# Mutating a nanobody against a Roseomonas RusA endodeoxyribonuclease

The target is a RusA family crossover junction endodeoxyribonuclease from Roseomonas.

Target sequence: MDGSADITLVLPEPPSANRLFREISIAGKPRRVRTSEYNRWREAATAAVAQQSAADRIEGTYRLRLTVPKQRQRDLSNNIKATEDLLQLAGVVKNDLACELITVRRDLSREPGHLLVELWAS

Starting nanobody, numbered sequentially rather than by an antibody scheme: QVQLVESGGGLVQAGGSLRLSCAASGFTDDITITYWYRQAPGKEREWVAAILTSSGGTEYADSVKGRFTISRDNAKNTVYLQMNSLKPEDTAVYYCYVPQGGKYWGQGTQVTVSA

The predicted pose of the binder on its target:
């Protein structure tokens, strides 16, 4: 991915992938629901998108780079799913099927708490 | 055909209230998120509020927190922005925005707050 990104966002880190969903029982059958932690993050992250991008959107295929901060208890891929789903929810991209490339890197100079999210139309 | 129609704008004195509406039609799937944006003369468009259908969650720009309330009537497919304690700084064209199947903006409704 070369050159300046078409869209650049700084988002709060999502919950760990294993804390996004929990199982409940309805009429004796299991049902998967979002955790309160994930819902609160989704709300905060959509507000961050709206403040930073002024409704910017990539209509076609795109490439995504995630820069994660110093973290001791998460692998590089942990944040991908929640972030992709959030970008679709917030209207930054059409869907994750339009994603042609995902790059994830760690930047140890960045303080914990936020991700750098960069997108290029492709 | 997708259509967003805004209404409720007007002229009001500082300290007053207005309620904006955004009526949506023509979407093939249930709307998942609706935004309000505004644009004052000579300024960039700025985000005001958002409502997420899945959780009912709402979020607001800091400049409007405590004064504006976004809400939704699912039966009417309509989103509202209740604006209280209006200030001259709130003067702008207000737009609703739905980014589902494309970028869908309303035509905008003028809000003017006199001192």
């Amino acid at each position: 991915m070369d050159g300046s990104a078409d869209i650049t966002l700084v988002l709060p880190e999502p919950p760990s992938a294993n804390r996004l969903f929990r199982e409940i029982s309805i009429a004796g059958k299991p049902r998967r629901v979002r955790t309160s932690e994930y819902n609160r993050w989704r709300e905060a992250a959509t507000a961050a998108v709206a403040q930073q991008s002024a409704a910017d959107r990539i209509e076609g295929t795109y490439r995504l780079r995630l820069t994660v901060p110093k973290q001791r208890q998460r692998d590089l891929s942990n944040n991908i799913k929640a972030t992709e789903d959030l970008l679709q929810l917030a209207g930054v991209v059409k869907n994750d099927l339009a994603c042609e490339l995902i790059t994830v890197r760690r930047d140890l100079s960045r303080e914990p708490g936020h991700l750098l999210v960069e997108l290029w139309a492709s | 055909q997708v259509q967003l129609v805004e209404s409720g704008g007007g002229l009001v004195q500082a300290g007053g209230s207005l309620r904006l509406s955004c009526a949506a039609s023509g979407f093939t799937d249930d709307i998942t998120i609706t935004y309000w944006y505004r644009q004052a003369p000579g300024k960039e468009r700025e985000w005001v509020a958002a409502i997420l259908t899945s959780s009912g969650g709402t979020e607001y720009a800091d400049s409007v927190k405590g004064r504006f309330t976004i809400s939704r009537d699912n039966a009417k497919n309509t989103v509202y922005l209740q604006m209280n304690s209006l200030k001259p700084e709130d003067t702008a064209v207000y737009y609703c925005y739905v980014p589902q199947g494309g970028k869908y903006w309303g035509q905008g409704t003028q809000v003017t707050v006199s001192a």

None of these binders has been made or assayed, so every structure and binding effect is a prediction.

## Trial 1: L52I and K103N

The binder's L52, in CDR2, only grazes target R42, E43, T46 and L89, while its K103, in CDR3, rests against target R57. The predicted effect of the pair is positive, and this variant becomes the current lead.

I52 now sits against target R42 and E43, and N103 keeps the contact with R57. The branch near isoleucine's backbone may fit this helix better, and asparagine removes a positive charge beside an arginine. Either mutation could account for the gain.

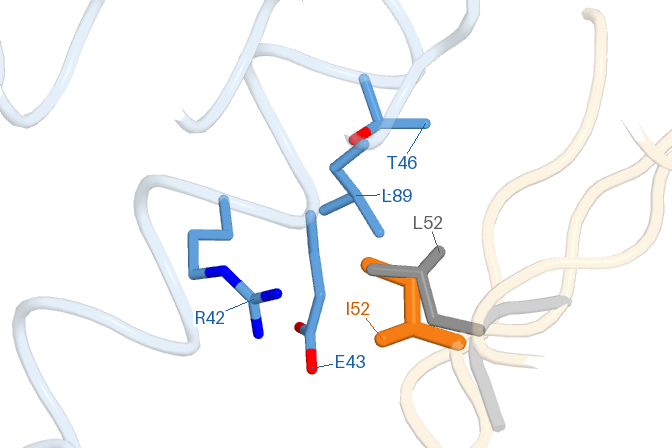
L52I beside target R42, E43, T46 and L89, with the old side chain gray, the new one orange and target residues blue. Each close-up shows one of several predicted models, with close polar atoms joined by dashes; the discussion ignores those that don't recur across predictions.

## Trial 2: T53W

The next CDR2 residue, T53, makes no lasting contact with the target. Tryptophan here has a positive predicted effect and joins the current lead.

W53 finds no steady partner either, so the contacts don't explain the gain. An influence on the loop's shape is one possibility.

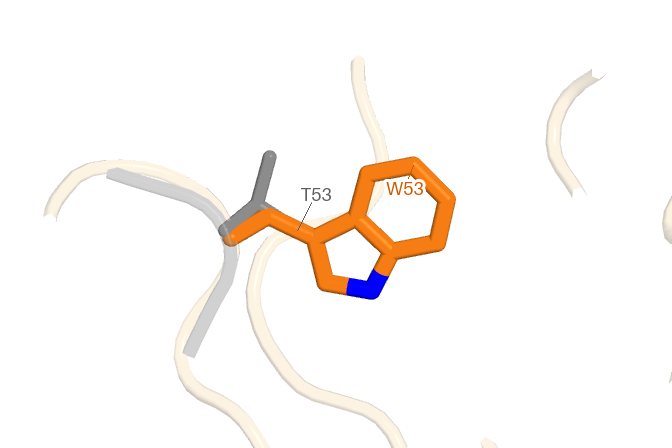
T53W on the binder, with no target residue near enough to draw.

## Trial 3: D30S

D30, in the binder's CDR1, also lacks a stable contact with the target. With serine, the predicted effect is strongly negative, and D30 stays.

S30 gains no contact, but elsewhere binder Y35 loses its hydrogen bond to the backbone of target A90. The aspartate may help hold CDR1 in a shape that positions the tyrosine.

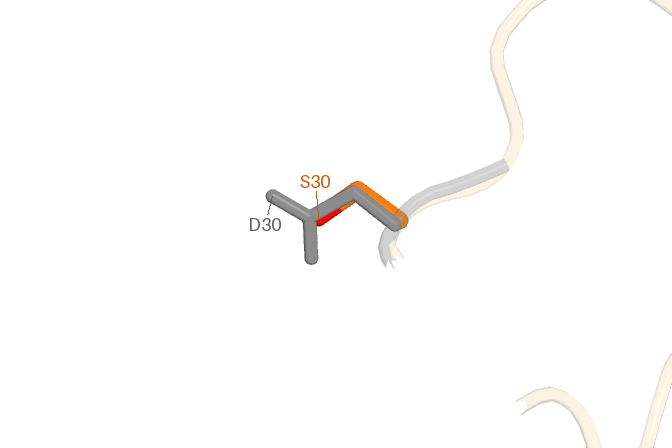
D30S on the binder, with no target residue in drawing range.

## Trial 4: S54K

In the current lead, S54 of CDR2 hydrogen bonds to target R34, although its partner in the starting design is target R42. The predicted effect of lysine is large and negative, so the serine remains.

The variant cannot be placed on the target with confidence. A plausible reason is that it trades a short hydrogen bonding group for a long, positive side chain near arginines.

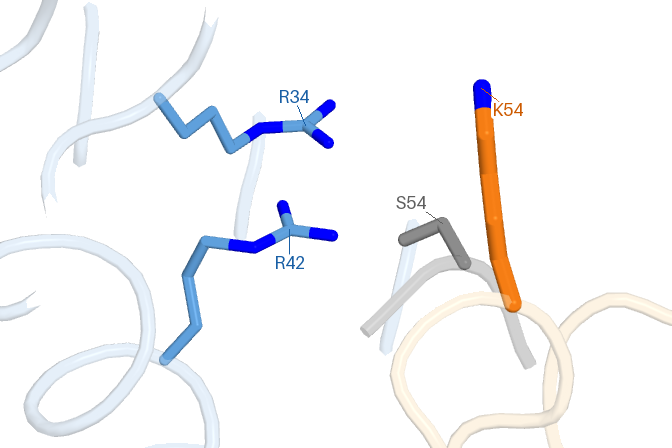
S54K with target R34 and R42.

## Trial 5: S54Y

Tyrosine now replaces the same binder serine, the partner of target R34. This mutation comes out strongly negative in the prediction and is dropped.

No reliable binding mode emerges. Tyrosine keeps a hydroxyl but carries it much farther from the backbone. Taken with lysine, this suggests that the position has trouble with size, whatever the charge.

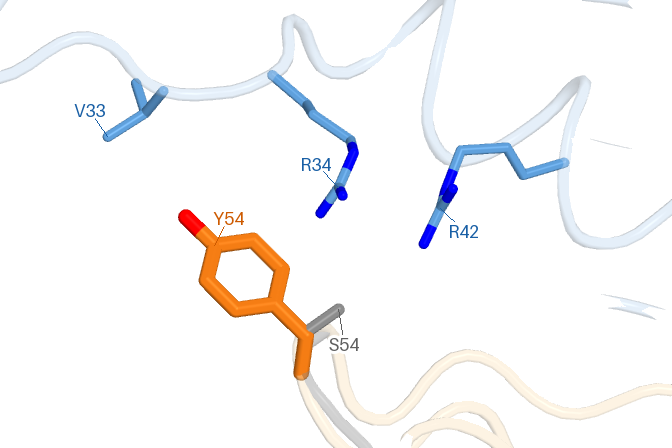
S54Y laid onto the earlier design's pose, near target V33, R34 and R42.

## Trial 6: G57Y and P99S

Binder G57, in CDR2, just brushes target E43. P99, in CDR3, lies against target A90 and G91, and its backbone hydrogen bonds to target R57. Together the mutations have a large negative predicted effect, and neither is kept.

The modelled complex is too uncertain to read. Serine could loosen a CDR3 conformation that proline holds, or tyrosine could crowd CDR2, and this trial cannot separate the two.

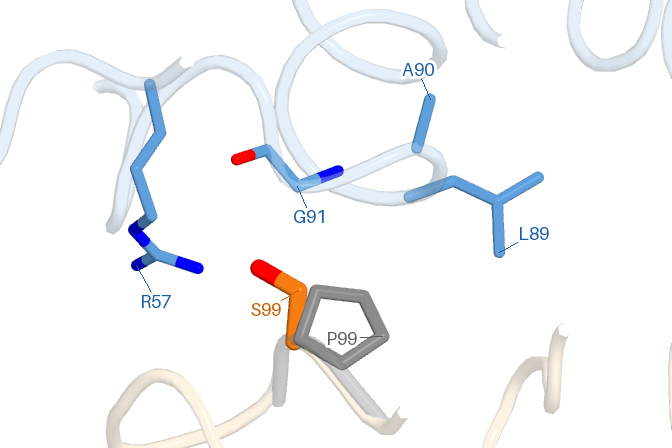
P99S superimposed on the earlier design's pose, with target R57, L89, A90 and G91.

## Trial 7: Y35V

Y35 of CDR1 leans on target A50 and A90 and hydrogen bonds to the A90 backbone. For valine the predicted effect is strongly negative, leaving the current lead as it is.

The nanobody no longer has a dependable position on the target. Valine is probably too short to reach the alanines, and its side chain cannot form the hydrogen bond.

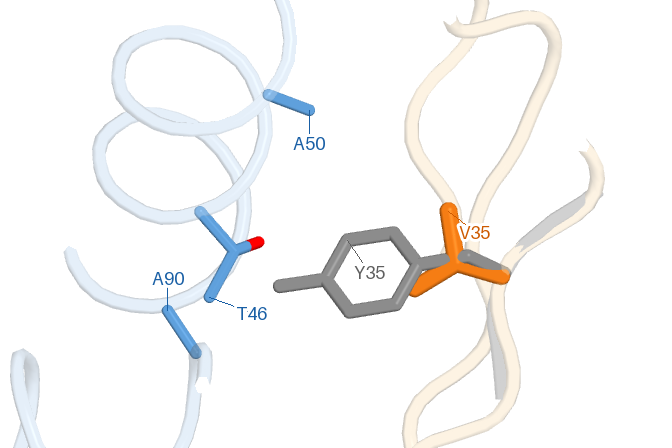
Y35V laid onto the earlier design's pose, with target T46, A50 and A90.

## Trial 8: Y35L and N103D

Leucine replaces the binder tyrosine that spans target A50 and A90, while aspartate replaces N103, which touches target R57. The predicted effect is negative by a wide margin, and both mutations are discarded.

There is no trustworthy arrangement to inspect. Given the valine result, losing the tyrosine is the likelier cause, since leucine also lacks the ring and hydroxyl, but N103D may contribute.

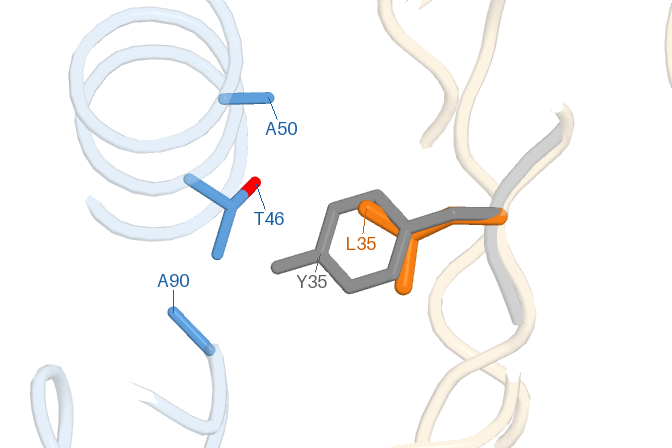
Y35L overlaid on the earlier design's pose, beside target T46, A50 and A90.

## Trial 9: E59M

The binder's E59, in CDR2, lies against target E43 and A47, which brings two carboxylates close together. Methionine has a strongly positive predicted effect and is carried into the current lead.

M59 keeps both contacts and adds target T46. Nearby, binder I52 picks up target L89, while binder I33 lets go of T46. The likely benefit is twofold: the repulsion from E43 disappears, and a flexible nonpolar chain covers the methyl groups of T46 and A47.

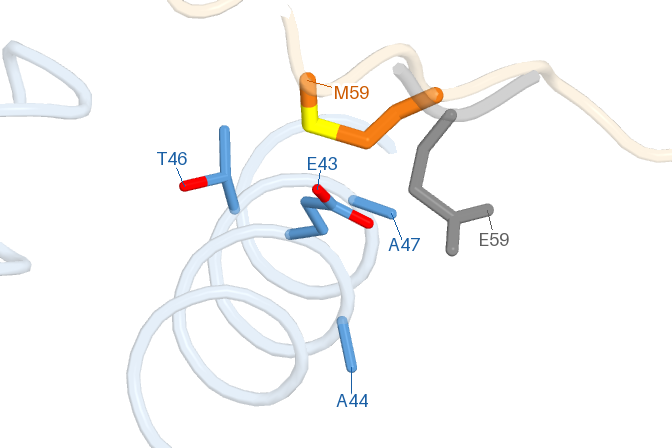
E59M with target E43, A44, T46 and A47.

## Trial 10: Y35R and T58D

Binder Y35 now contacts target T46 as well as A50 and A90, and retains its hydrogen bond. T58, in CDR2, only skims target E43. The pair's predicted effect is large and negative, so the current lead stands.

The prediction offers no convincing complex. Arginine would put a charge on a mostly nonpolar patch, and aspartate would bring an acid back near E43. Either could be costly.

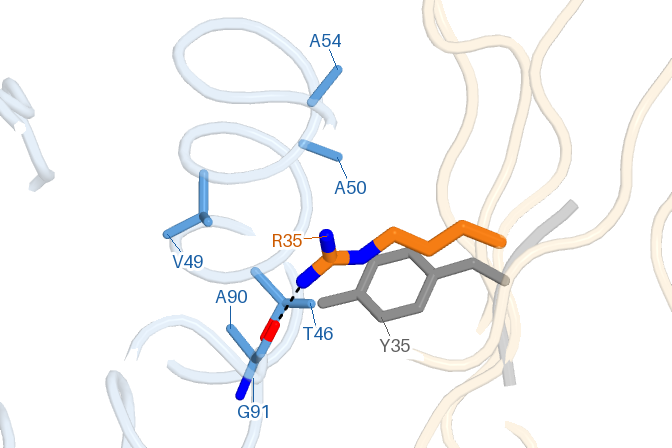
Y35R among target T46, V49, A50, A54, A90 and G91.

## Trial 11: G57F

Binder G57, with its glancing contact to target E43, is now mutated alone. Phenylalanine gives a strongly negative predicted effect and is not retained.

The ring does settle against E43, but binder I52 loses its contacts with target R42 and E43. The added bulk seems to displace useful packing, or the loop may need a backbone conformation that favors glycine.

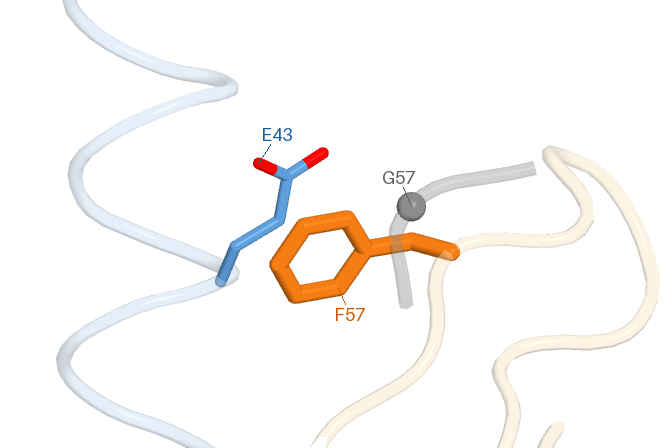
G57F next to target E43.

## Trial 12: G57E

The same CDR2 glycine at the edge of target E43 becomes glutamate. Here the predicted effect is negative, though less severe than with phenylalanine, and glycine stays.

E57 forms salt bridges with target R34 and R42, but also presses against the like-charged E43. Binder Y37 gains a hydrogen bond to the backbone of target A50, while binder I33 loses target L89 and Y35 loses its packing against T46 and A90. The salt bridges apparently fail to repay the repulsion and lost packing. As with phenylalanine, a side chain here comes with disruption elsewhere.

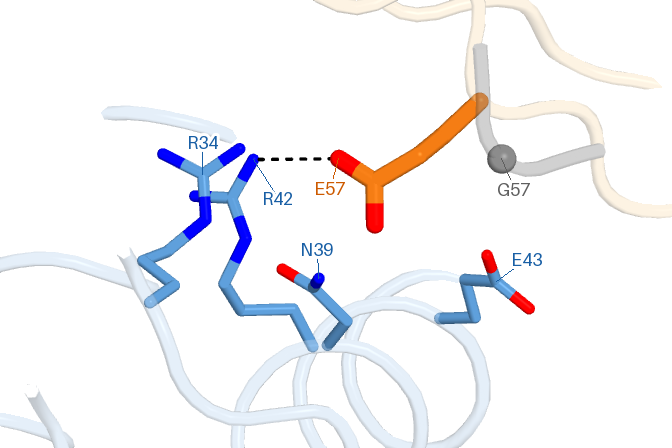
G57E with target R34, N39, R42 and E43.

## Trial 13: Y35Q

Glutamine takes the place of binder Y35, which covers target T46, A50 and A90 and bonds to the A90 backbone. A large negative effect is predicted, and the current lead keeps its tyrosine.

The binding geometry becomes uncertain. Glutamine can donate a hydrogen bond, but presumably lacks the reach and flat surface of the aromatic side chain.

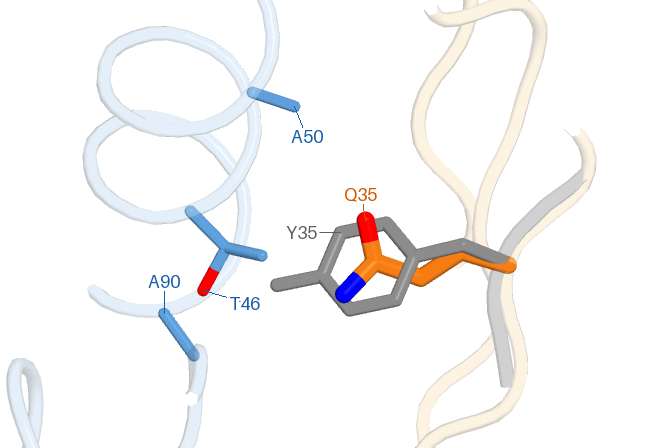
Y35Q placed on the earlier design's pose, with target T46, A50 and A90.

## Trial 14: G101D and N103D

Both positions are in CDR3, where G101 lightly touches target R57 and K94, and N103 rests on R57. The predicted effect of the two aspartates is negative, and neither goes forward.

D101 has no consistent partner. D103 makes a salt bridge with target R57 but also approaches the target's own E59. That repulsion, or the loss of glycine's flexibility, may outweigh the new ion pair.

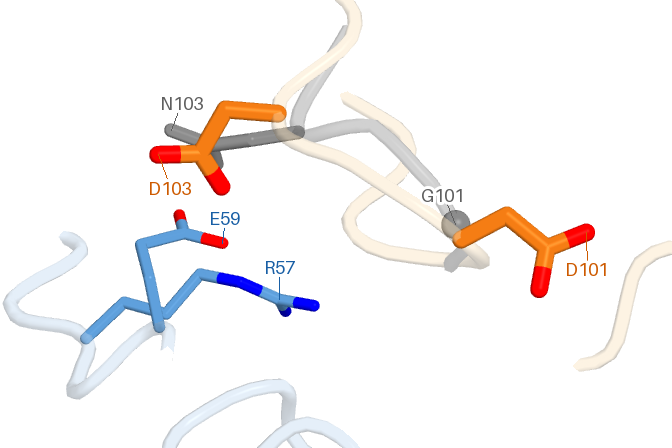
G101D and N103D with target R57 and E59.

## Trial 15: I33K

I33, in CDR1, makes a hydrophobic contact with target L89. With lysine in its place, the predicted effect is strongly negative, so isoleucine is retained.

No well-defined complex is predicted. Burying a charged amine against leucine would cost it its water shell with little in return, which may explain the result.

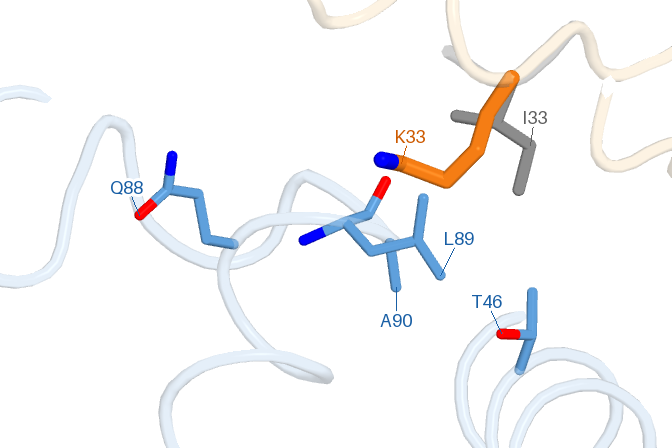
I33K laid onto the earlier design's pose, near target T46, Q88, L89 and A90.

## Trial 16: Y35F and I52N

Binder Y35 packs against target T46, A50 and A90 and bonds to the A90 backbone, while binder I52 contacts target R42, E43 and L89. The combined predicted effect is large and negative, and the current lead is unchanged.

F35 preserves the ring's contacts but cannot make the hydrogen bond, and N52 only grazes R42 and L89. Binder P99 gains a contact with target A90. The missing hydroxyl and the thinner packing at position 52 are both reasonable causes, and neither is isolated here.

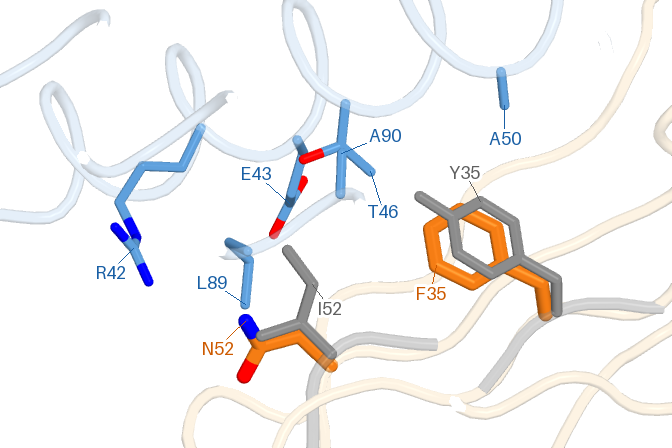
Y35F and I52N with target R42, E43, T46, A50, L89 and A90.

## What this target wants from a binder

The best design overall comes from trial 9. It carries L52I, T53W, E59M and K103N, has a confidently modelled interface, and is predicted to be far better than the start.

Final sequence: QVQLVESGGGLVQAGGSLRLSCAASGFTDDITITYWYRQAPGKEREWVAAIIWSSGGTMYADSVKGRFTISRDNAKNTVYLQMNSLKPEDTAVYYCYVPQGGNYWGQGTQVTVSA

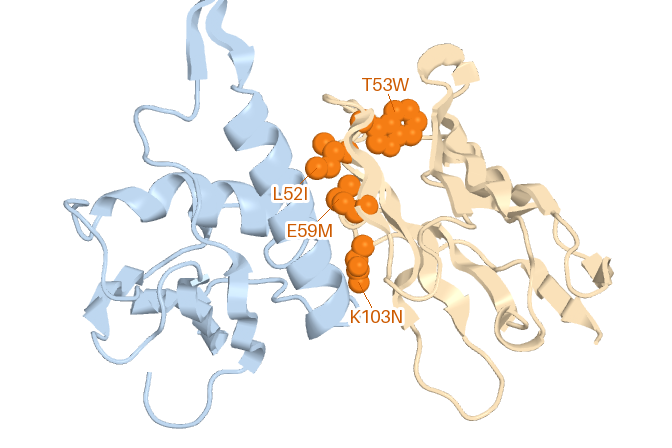
The final complex, with the target pale blue, the binder pale orange and side chains that differ from the start as orange spheres.

The predictions favor nonpolar coverage of the target's helical surface around T46, A47, A50, L89 and A90. On the binder, that means isoleucine at 33 and 52, methionine at 59, and tyrosine at 35, where the ring packs and the hydroxyl reaches the A90 backbone. Every variant lacking that tyrosine fares far worse. Replacing the binder's glutamate beside target E43 with methionine gives the largest predicted gain.

The binder's framework extends the modelled interface, though no trial probes it. W47 meets target A47, A50 and Q51, while Y37 and W105 join Y97 of CDR3 around target A55, with Y37 bonding to its backbone. Binder P99 and a neutral N103 hold target R57.

The predictions also favor keeping binder S54 and G57 small, and retaining D30 and W53 even though neither has a steady target contact. They argue against charges on the nonpolar patch, acids next to target E43, and new contacts, even salt bridges, that come at the expense of existing packing.